# A nanobody against the lectin domain of a Xenopus CLEC3A homolog

An isoleucine forms a hydrophobic knob among charged loops on the C-type lectin domain of the Xenopus laevis C-type lectin domain family 3 member A homolog, the target of this 118-residue nanobody. All structures and effects described here are computed predictions, plausible but untested by experiment.

Target sequence: IHKKCYLSFEETKHFHEANEDCIAKGGTLAIPRDSEENNALRDYGKKSLHGSGEFWLGINDMVNEGKFVDVNGVAITYFNWERIPKGGKRKNCALLNQASQGKWVDEVCRSLKKYICE

Starting nanobody: QVQLQESGGGLVQAGGSLRLSCAASAATITFRWMGWYRQAPGKERAAAAAASLVGQTFAADSVKGRFTISRDNAKNTVYLQMNSLKPEDTAVYYCAAIARDEDATEYWGQGTQVTVSS

Numbering is sequential along each chain, with no antibody scheme applied. The knob, target Ile84, meets nanobody Trp33, Tyr37, Ala50, Phe58 and Ile98. Replacements are always in the nanobody, and the residues they touch belong to the target. Each mutant is built on and compared with the template, the best design so far.

## The Ile84 knob and CDR2

Gly35Pro and Ala96Val replace residues that graze target Ile84, and Asp103Glu lengthens a salt-bridge partner of Lys89. The mutant is predicted to impair binding. The bridge survives and Pro35 meets Ile84, but nanobody Tyr37 loses its hydrogen bond to that residue's backbone and Trp33 leaves Gly66 and Phe68. Proline may distort the supporting strand.

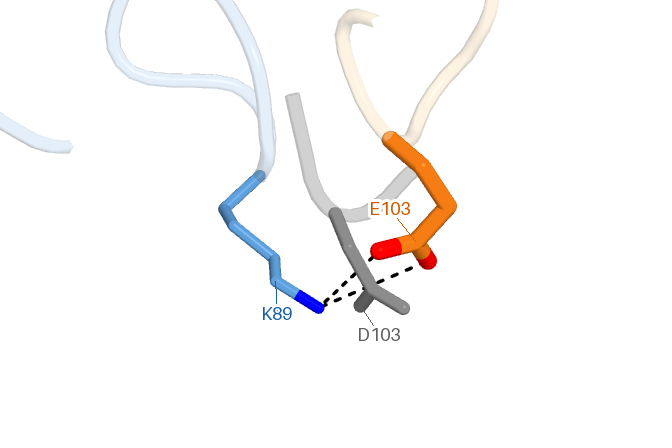
Asp103Glu beside target Lys89, with the old side chain gray, the new one orange and target residues blue. In every panel, a dashed line is a polar contact in that particular model; only those that persist from model to model count as bonds in the text.

Ala50Tyr, Gln56Trp and Ile98Tyr introduce aromatic rings. Ala50 touches target Ile84, Ile98 touches Ile84 and Lys86, and Gln56 lies against Lys67, Phe68 and Phe79, hydrogen-bonding to the Phe68 backbone. Predicted binding is severely impaired. No reliable complex emerges, perhaps because the rings overcrowd the interface.

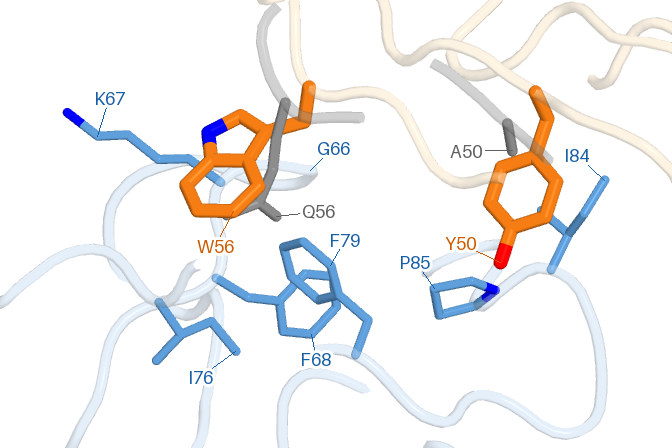
Gln56Trp and Ala50Tyr near target Phe68, Phe79 and Ile84.

Leu53Ile alters a residue without steady contact, Val54Arg one against target Gly66 and Lys67, and Phe58Trp one against Phe79, Trp81, Ile84 and Pro85. Together they are predicted to improve binding, and the mutant becomes the template. Arg54 keeps valine's partners, while Trp58 adds Arg83. Broader coverage of this aromatic patch may help, although no replacement is tested alone.

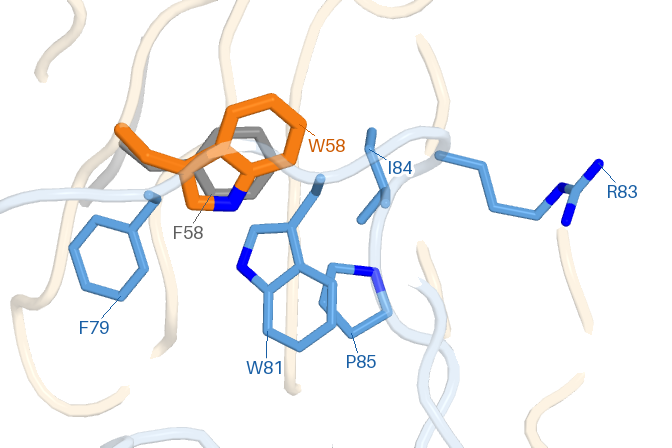
Phe58Trp among target Phe79, Trp81, Arg83, Ile84 and Pro85.

Arg54Asn, Gln56Met and Thr57Leu change the CDR2 stretch that meets target Gly66, Lys67, Phe68 and Phe79. This combination is predicted to impair binding greatly. Asn54 trades its packing for a hydrogen bond to the Glu65 backbone, and Leu57 remains peripheral. Met56 fills glutamine's place but lacks the amide that bonds to the Phe68 backbone, a likely cost.

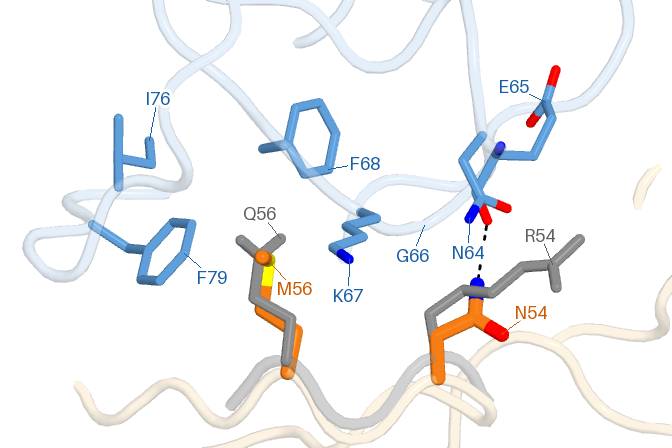
Gln56Met and Arg54Asn beside target Glu65, Lys67, Phe68 and Phe79.

## The Glu65 and Lys86 loops

Arg32Gln removes a side chain that pairs with target Glu65, bonds to the Lys86 backbone and touches Gly87. Glu102Gln alters a residue bonded backbone to backbone with Lys89. Predicted binding is essentially unchanged, and the template stays. Gln32 rests against Glu65 and Gly66 while Gln102 disengages, suggesting that the lost polar contacts are dispensable here.

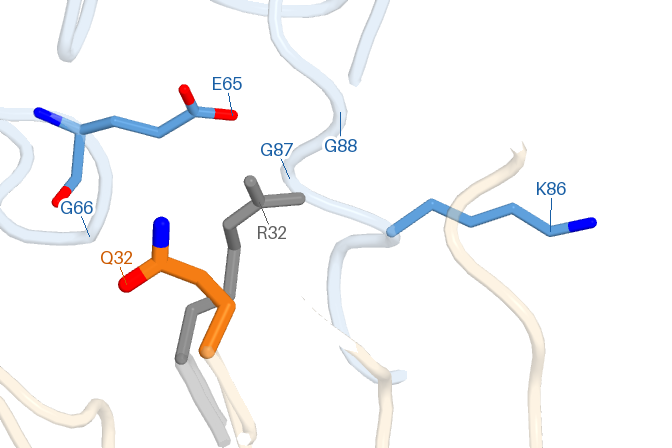
Arg32Gln near target Glu65, Gly66 and Lys86.

Arg32Thr and Glu106Ser remove the charged partners of target Glu65 and Lys86, while Trp58Val removes the ring over the aromatic patch. A large impairment of binding is predicted, with no dependable binding mode. Since losing the charge at position 32 was just tolerated, the missing ring or glutamate seems more suspect.

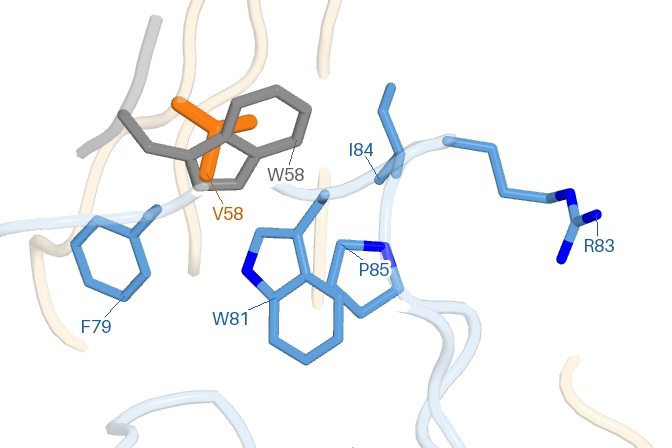
Trp58Val opposite target Phe79, Trp81 and Ile84.

Ser52Glu replaces a hydrogen-bond partner of the target Gly66 backbone, and Ile98Val and Ala104Leu change two residues against Lys86. The mutant is predicted to impair binding sharply. Its placement is uncertain, but glutamate and leucine may be too large for these close approaches.

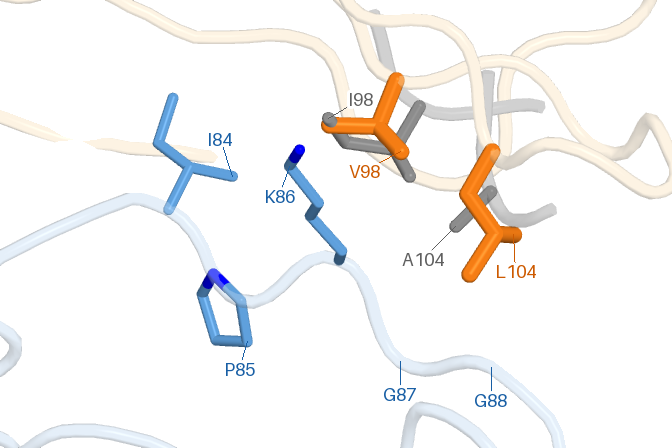
Ala104Leu and Ile98Val near target Ile84, Lys86 and Gly88.

Arg32Lys changes the partner of target Glu65, Arg100Leu a residue without steady contact, and Ala104Gly a neighbour of Lys86. These replacements are predicted to improve binding and are carried forward. Lys32 keeps the salt bridge and the Lys86 backbone bond, Leu100 settles against Glu65, and Gly104 only skims Lys86 and Gly88. Nanobody Gln56 gains a bond to the Ile76 backbone. Added packing and one less positive charge near a lysine-rich loop could both contribute.

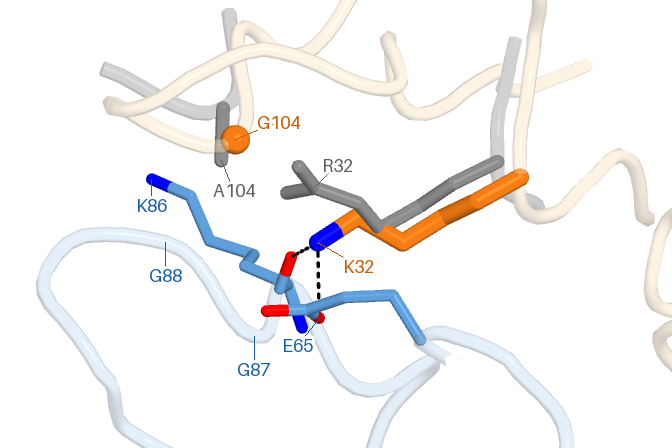
Arg32Lys and Ala104Gly beside target Glu65, Lys86 and Gly88.

## The aromatic patch at Phe79 and Trp81

Gln56Met removes the amide bonded to target Phe68 and Ile76, Trp58Val shrinks the residue on the aromatic patch, and Leu100His alters the contact with Glu65. Binding is predicted to be heavily impaired, and no credible arrangement is found. Met56 and Val58 each appeared in an earlier loss, consistent with a need for the amide, the ring or both.

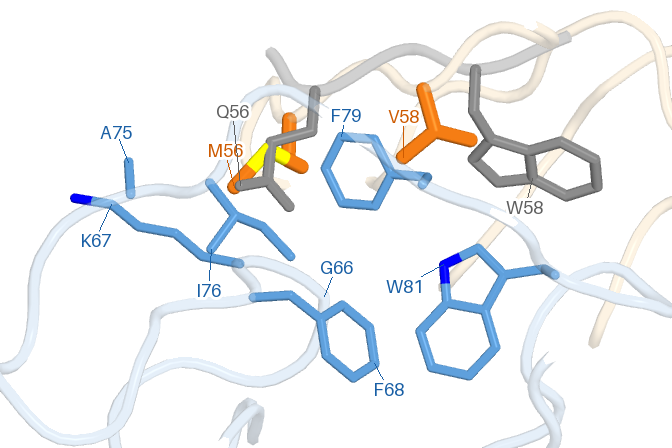
Gln56Met and Trp58Val near target Phe68, Ile76, Phe79 and Trp81.

Ala50Arg enlarges a residue against target Ile84, Trp58Phe restores the original ring on the patch, and Leu100Ala shortens the neighbour of Glu65. The prediction is again a major impairment of binding, without a trustworthy pose. The starting design accommodates Phe58, so a long, charged arginine beside the hydrophobic knob is the likelier problem.

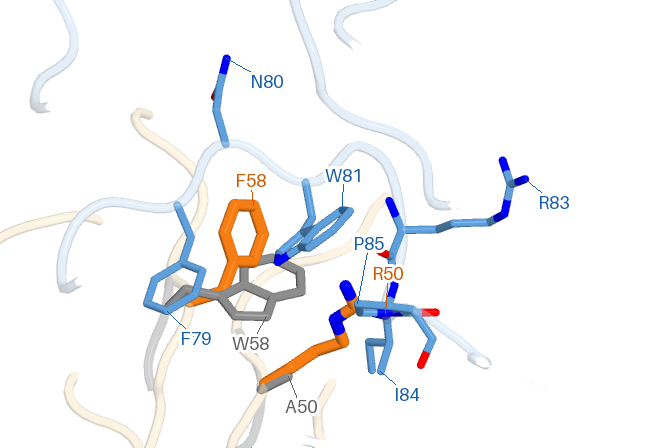
Trp58Phe and Ala50Arg near target Phe79, Trp81 and Ile84, with the mutant laid onto the template's pose.

Trp58Tyr changes the ring on the patch, Leu100Arg reverses the replacement beside target Glu65, and Glu106Tyr replaces a residue now only brushing Lys86. The set is predicted to impair binding severely. With no well-defined complex to inspect, the cause is unresolved, though losing an acid near Lys86 may matter.

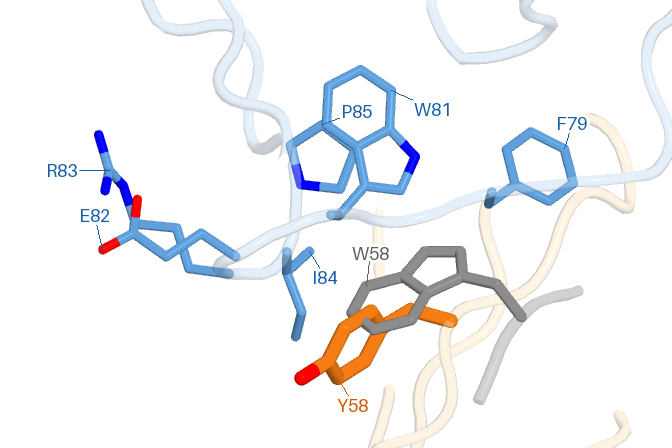
Trp58Tyr near target Phe79, Trp81, Arg83 and Ile84.

## The loops flanking the knob

Lys32Arg and Arg54Val restore starting residues where lysine pairs with target Glu65 and arginine bonds to its backbone and lines Gly66 and Lys67. Gly104Ser adds a side chain near Lys86 and Gly88. Predicted binding is greatly impaired. Arg32 keeps lysine's contacts and Ser104 gains backbone hydrogen bonds, but Val54 retains only Lys67 and nanobody Glu102 releases Lys89. The new bonds apparently do not offset these losses.

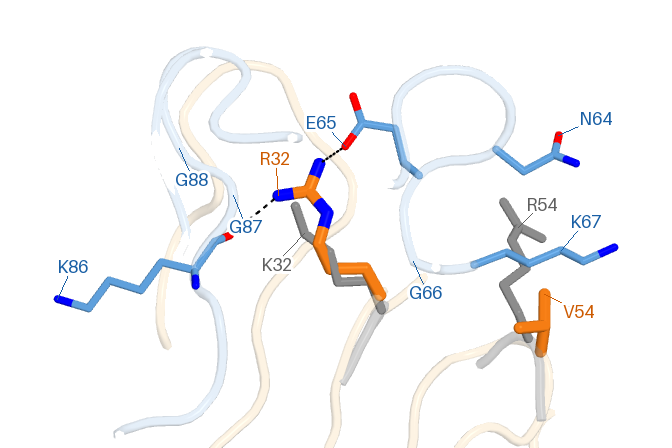
Lys32Arg and Arg54Val near target Glu65, Gly66, Lys67 and Lys86.

Gly35Ala adds a methyl group close to target Ile84, and Leu100Ile moves the branch point of the side chain against Glu65. The pair is predicted to impair binding substantially. Ile100 also reaches Lys89, while nanobody Lys32 shifts partners, Arg54 loses its Glu65 bond and Trp58 leaves Arg83. The contacts do not clearly explain so large an effect.

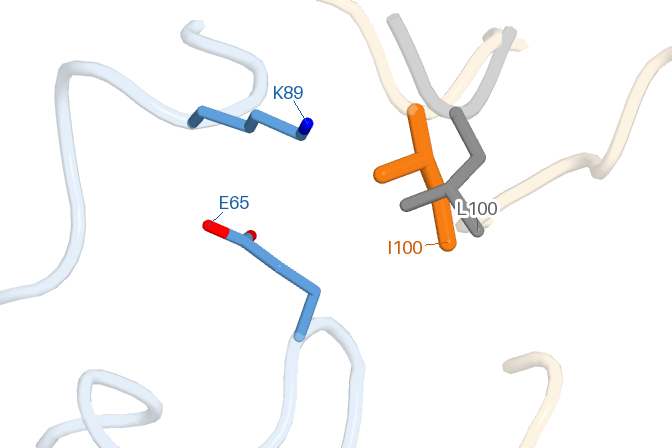
Leu100Ile beside target Glu65 and Lys89.

Lys32Thr removes the salt bridge to target Glu65, Asp101Ile alters a residue without steady contact, and Gly104Tyr places a ring near Lys86 and Gly88. The model predicts strongly impaired binding. Thr32 merely touches Glu65, Ile101 finds no partner, and Tyr104 lies against Gly87 and Gly88. Nanobody Glu102 loses its Lys89 bond, so the ring may displace CDR3.

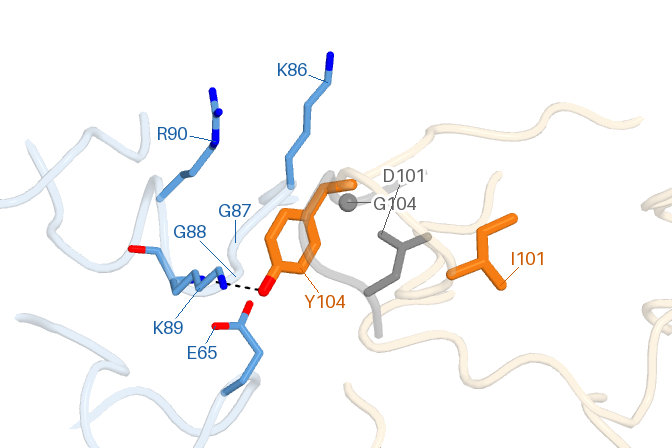
Gly104Tyr and Asp101Ile near target Gly87, Gly88 and Lys89.

Trp33Gly removes a ring spanning target Phe68, Ile84 and Pro85, and Arg54Asn shortens the side chain along Glu65, Gly66 and Lys67. This mutant is predicted to impair binding greatly. Gly33 scarcely reaches Ile84 and Asn54 keeps only Lys67. Deleting the indole probably leaves a cavity at the hydrophobic centre.

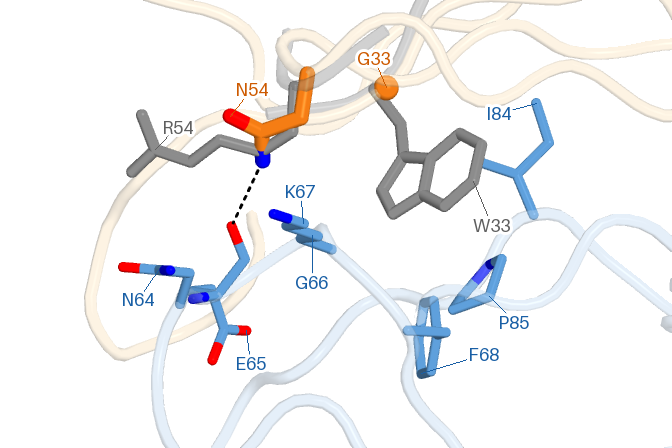
Arg54Asn and Trp33Gly near target Lys67, Phe68, Ile84 and Pro85.

Arg54Gln neutralises the residue bonded to the target Glu65 backbone, while Ile98Leu and Gly104Glu alter neighbours of Lys86. Another large impairment of binding is predicted. Gln54 keeps the packing but loses the bond, Leu98 stays on Lys86, and Glu104 meets Gly88 without forming a salt bridge. As with Tyr104, the nanobody's bond to Lys89 disappears, suggesting little room here.

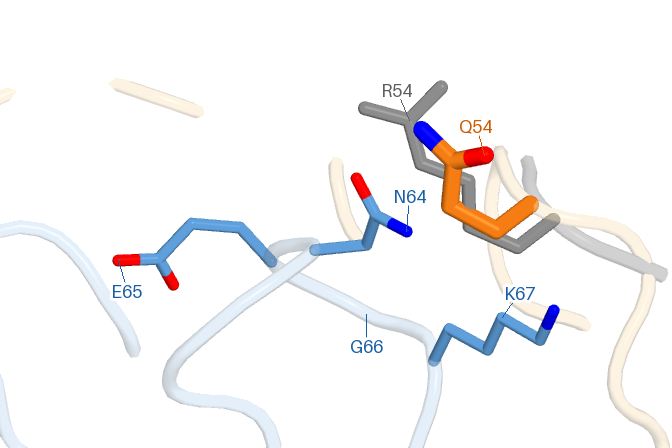
Arg54Gln beside target Asn64, Glu65, Gly66 and Lys67.

Lys32Trp and Arg54Tyr replace both polar partners of target Glu65, and Ile98Tyr enlarges the residue against Lys86. The three are predicted to impair binding severely. Trp32 spreads across both loops, Tyr54 adds Asn64 and Tyr98 adds Ile84, but the salt bridge and hydrogen bond to Glu65 vanish. Extra bulk seems a poor exchange on this polar rim.

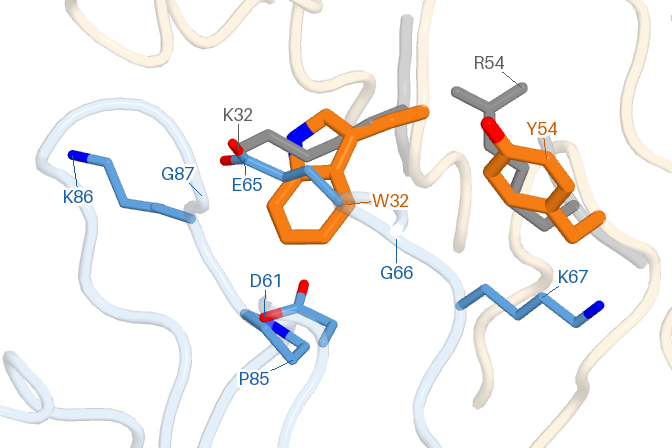
Lys32Trp and Arg54Tyr near target Glu65, Gly66, Lys67 and Lys86.

Lys32His changes the partner of target Glu65, and Asp103Asn neutralises a residue loosely adjoining Lys86, Gly88 and Lys89. Predicted binding is impaired. His32 touches Glu65 and Gly87 without a salt bridge, Asn103 stays peripheral, and nanobody bonds to Ile76 and Lys89 are lost. Weaker charge complementarity may contribute, although the Gln32 mutant tolerated a neutral residue.

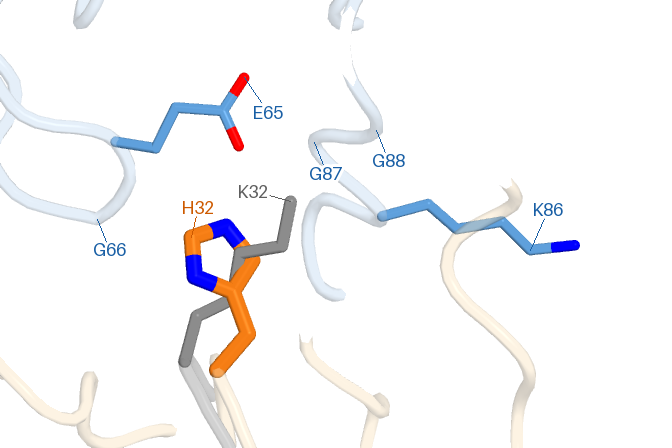
Lys32His near target Glu65, Lys86 and Gly87.

Thr28Asp changes a CDR1 residue without steady contact, and Trp58Tyr changes the ring against target Phe79, Trp81, Arg83 and Ile84. The pair is predicted to improve binding and becomes the template. Asp28 makes no steady contact either. Tyr58 still covers Phe79, Trp81 and Ile84 and hydrogen-bonds to the Arg83 and Ile84 backbone, while nanobody Lys32 gains a salt bridge with target Asp61. The hydroxyl is a plausible source of the gain, though a long-range effect of Asp28 remains possible. The earlier Tyr58 loss therefore probably reflects its accompanying replacements.

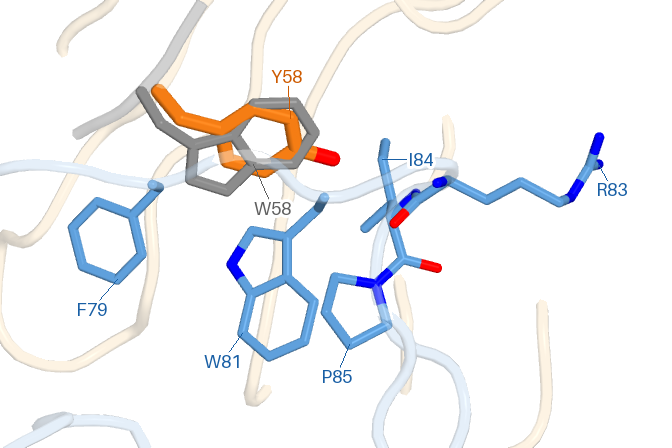
Trp58Tyr among target Phe79, Trp81, Arg83, Ile84 and Pro85.

## The whole interface

This mutant is the best design overall, with a confidently modelled interface and predicted binding much improved over the start. It carries Thr28Asp, Arg32Lys, Leu53Ile, Val54Arg, Phe58Tyr, Arg100Leu and Ala104Gly.

Final nanobody: QVQLQESGGGLVQAGGSLRLSCAASAADITFKWMGWYRQAPGKERAAAAAASIRGQTYAADSVKGRFTISRDNAKNTVYLQMNSLKPEDTAVYYCAAIALDEDGTEYWGQGTQVTVSS

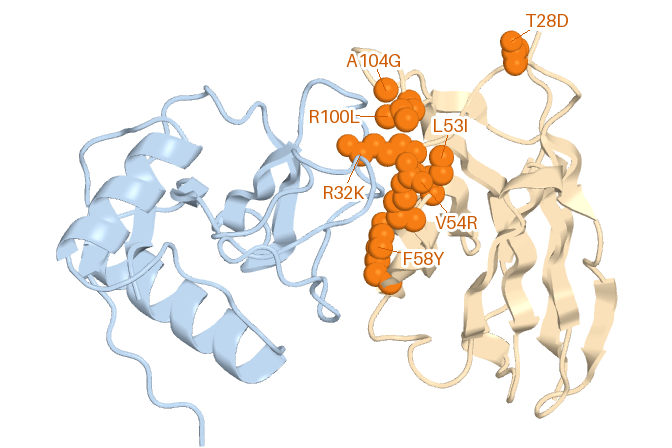
The final complex, with the target pale blue, the nanobody pale orange and side chains that differ from the start as orange spheres.

The predictions favor a snug hydrophobic centre with a polar rim, though combined replacements leave individual preferences tentative. Around target Ile84, they favor nanobody Trp33, Tyr37 and small residues at 35 and 50. Position 58 suits an aromatic ring over target Phe79 and Trp81, best a tyrosine that also bonds to the backbone.

On the rim, the favored nanobody residues are Lys32 against target Asp61 and Glu65, Ser52 and Arg54 along Asn64 to Lys67, and Gln56 against the Phe68 and Ile76 backbone. In CDR3, they are Ile98 against target Lys86, Leu100 against Glu65, a minimal residue at 104, and acids at 103 and 106 facing target Arg90 and Lys86. The predictions argue against removing the rings at 33 or 58, losing the amide at 56, and adding bulk at 35, 50, 52, 98 or 104.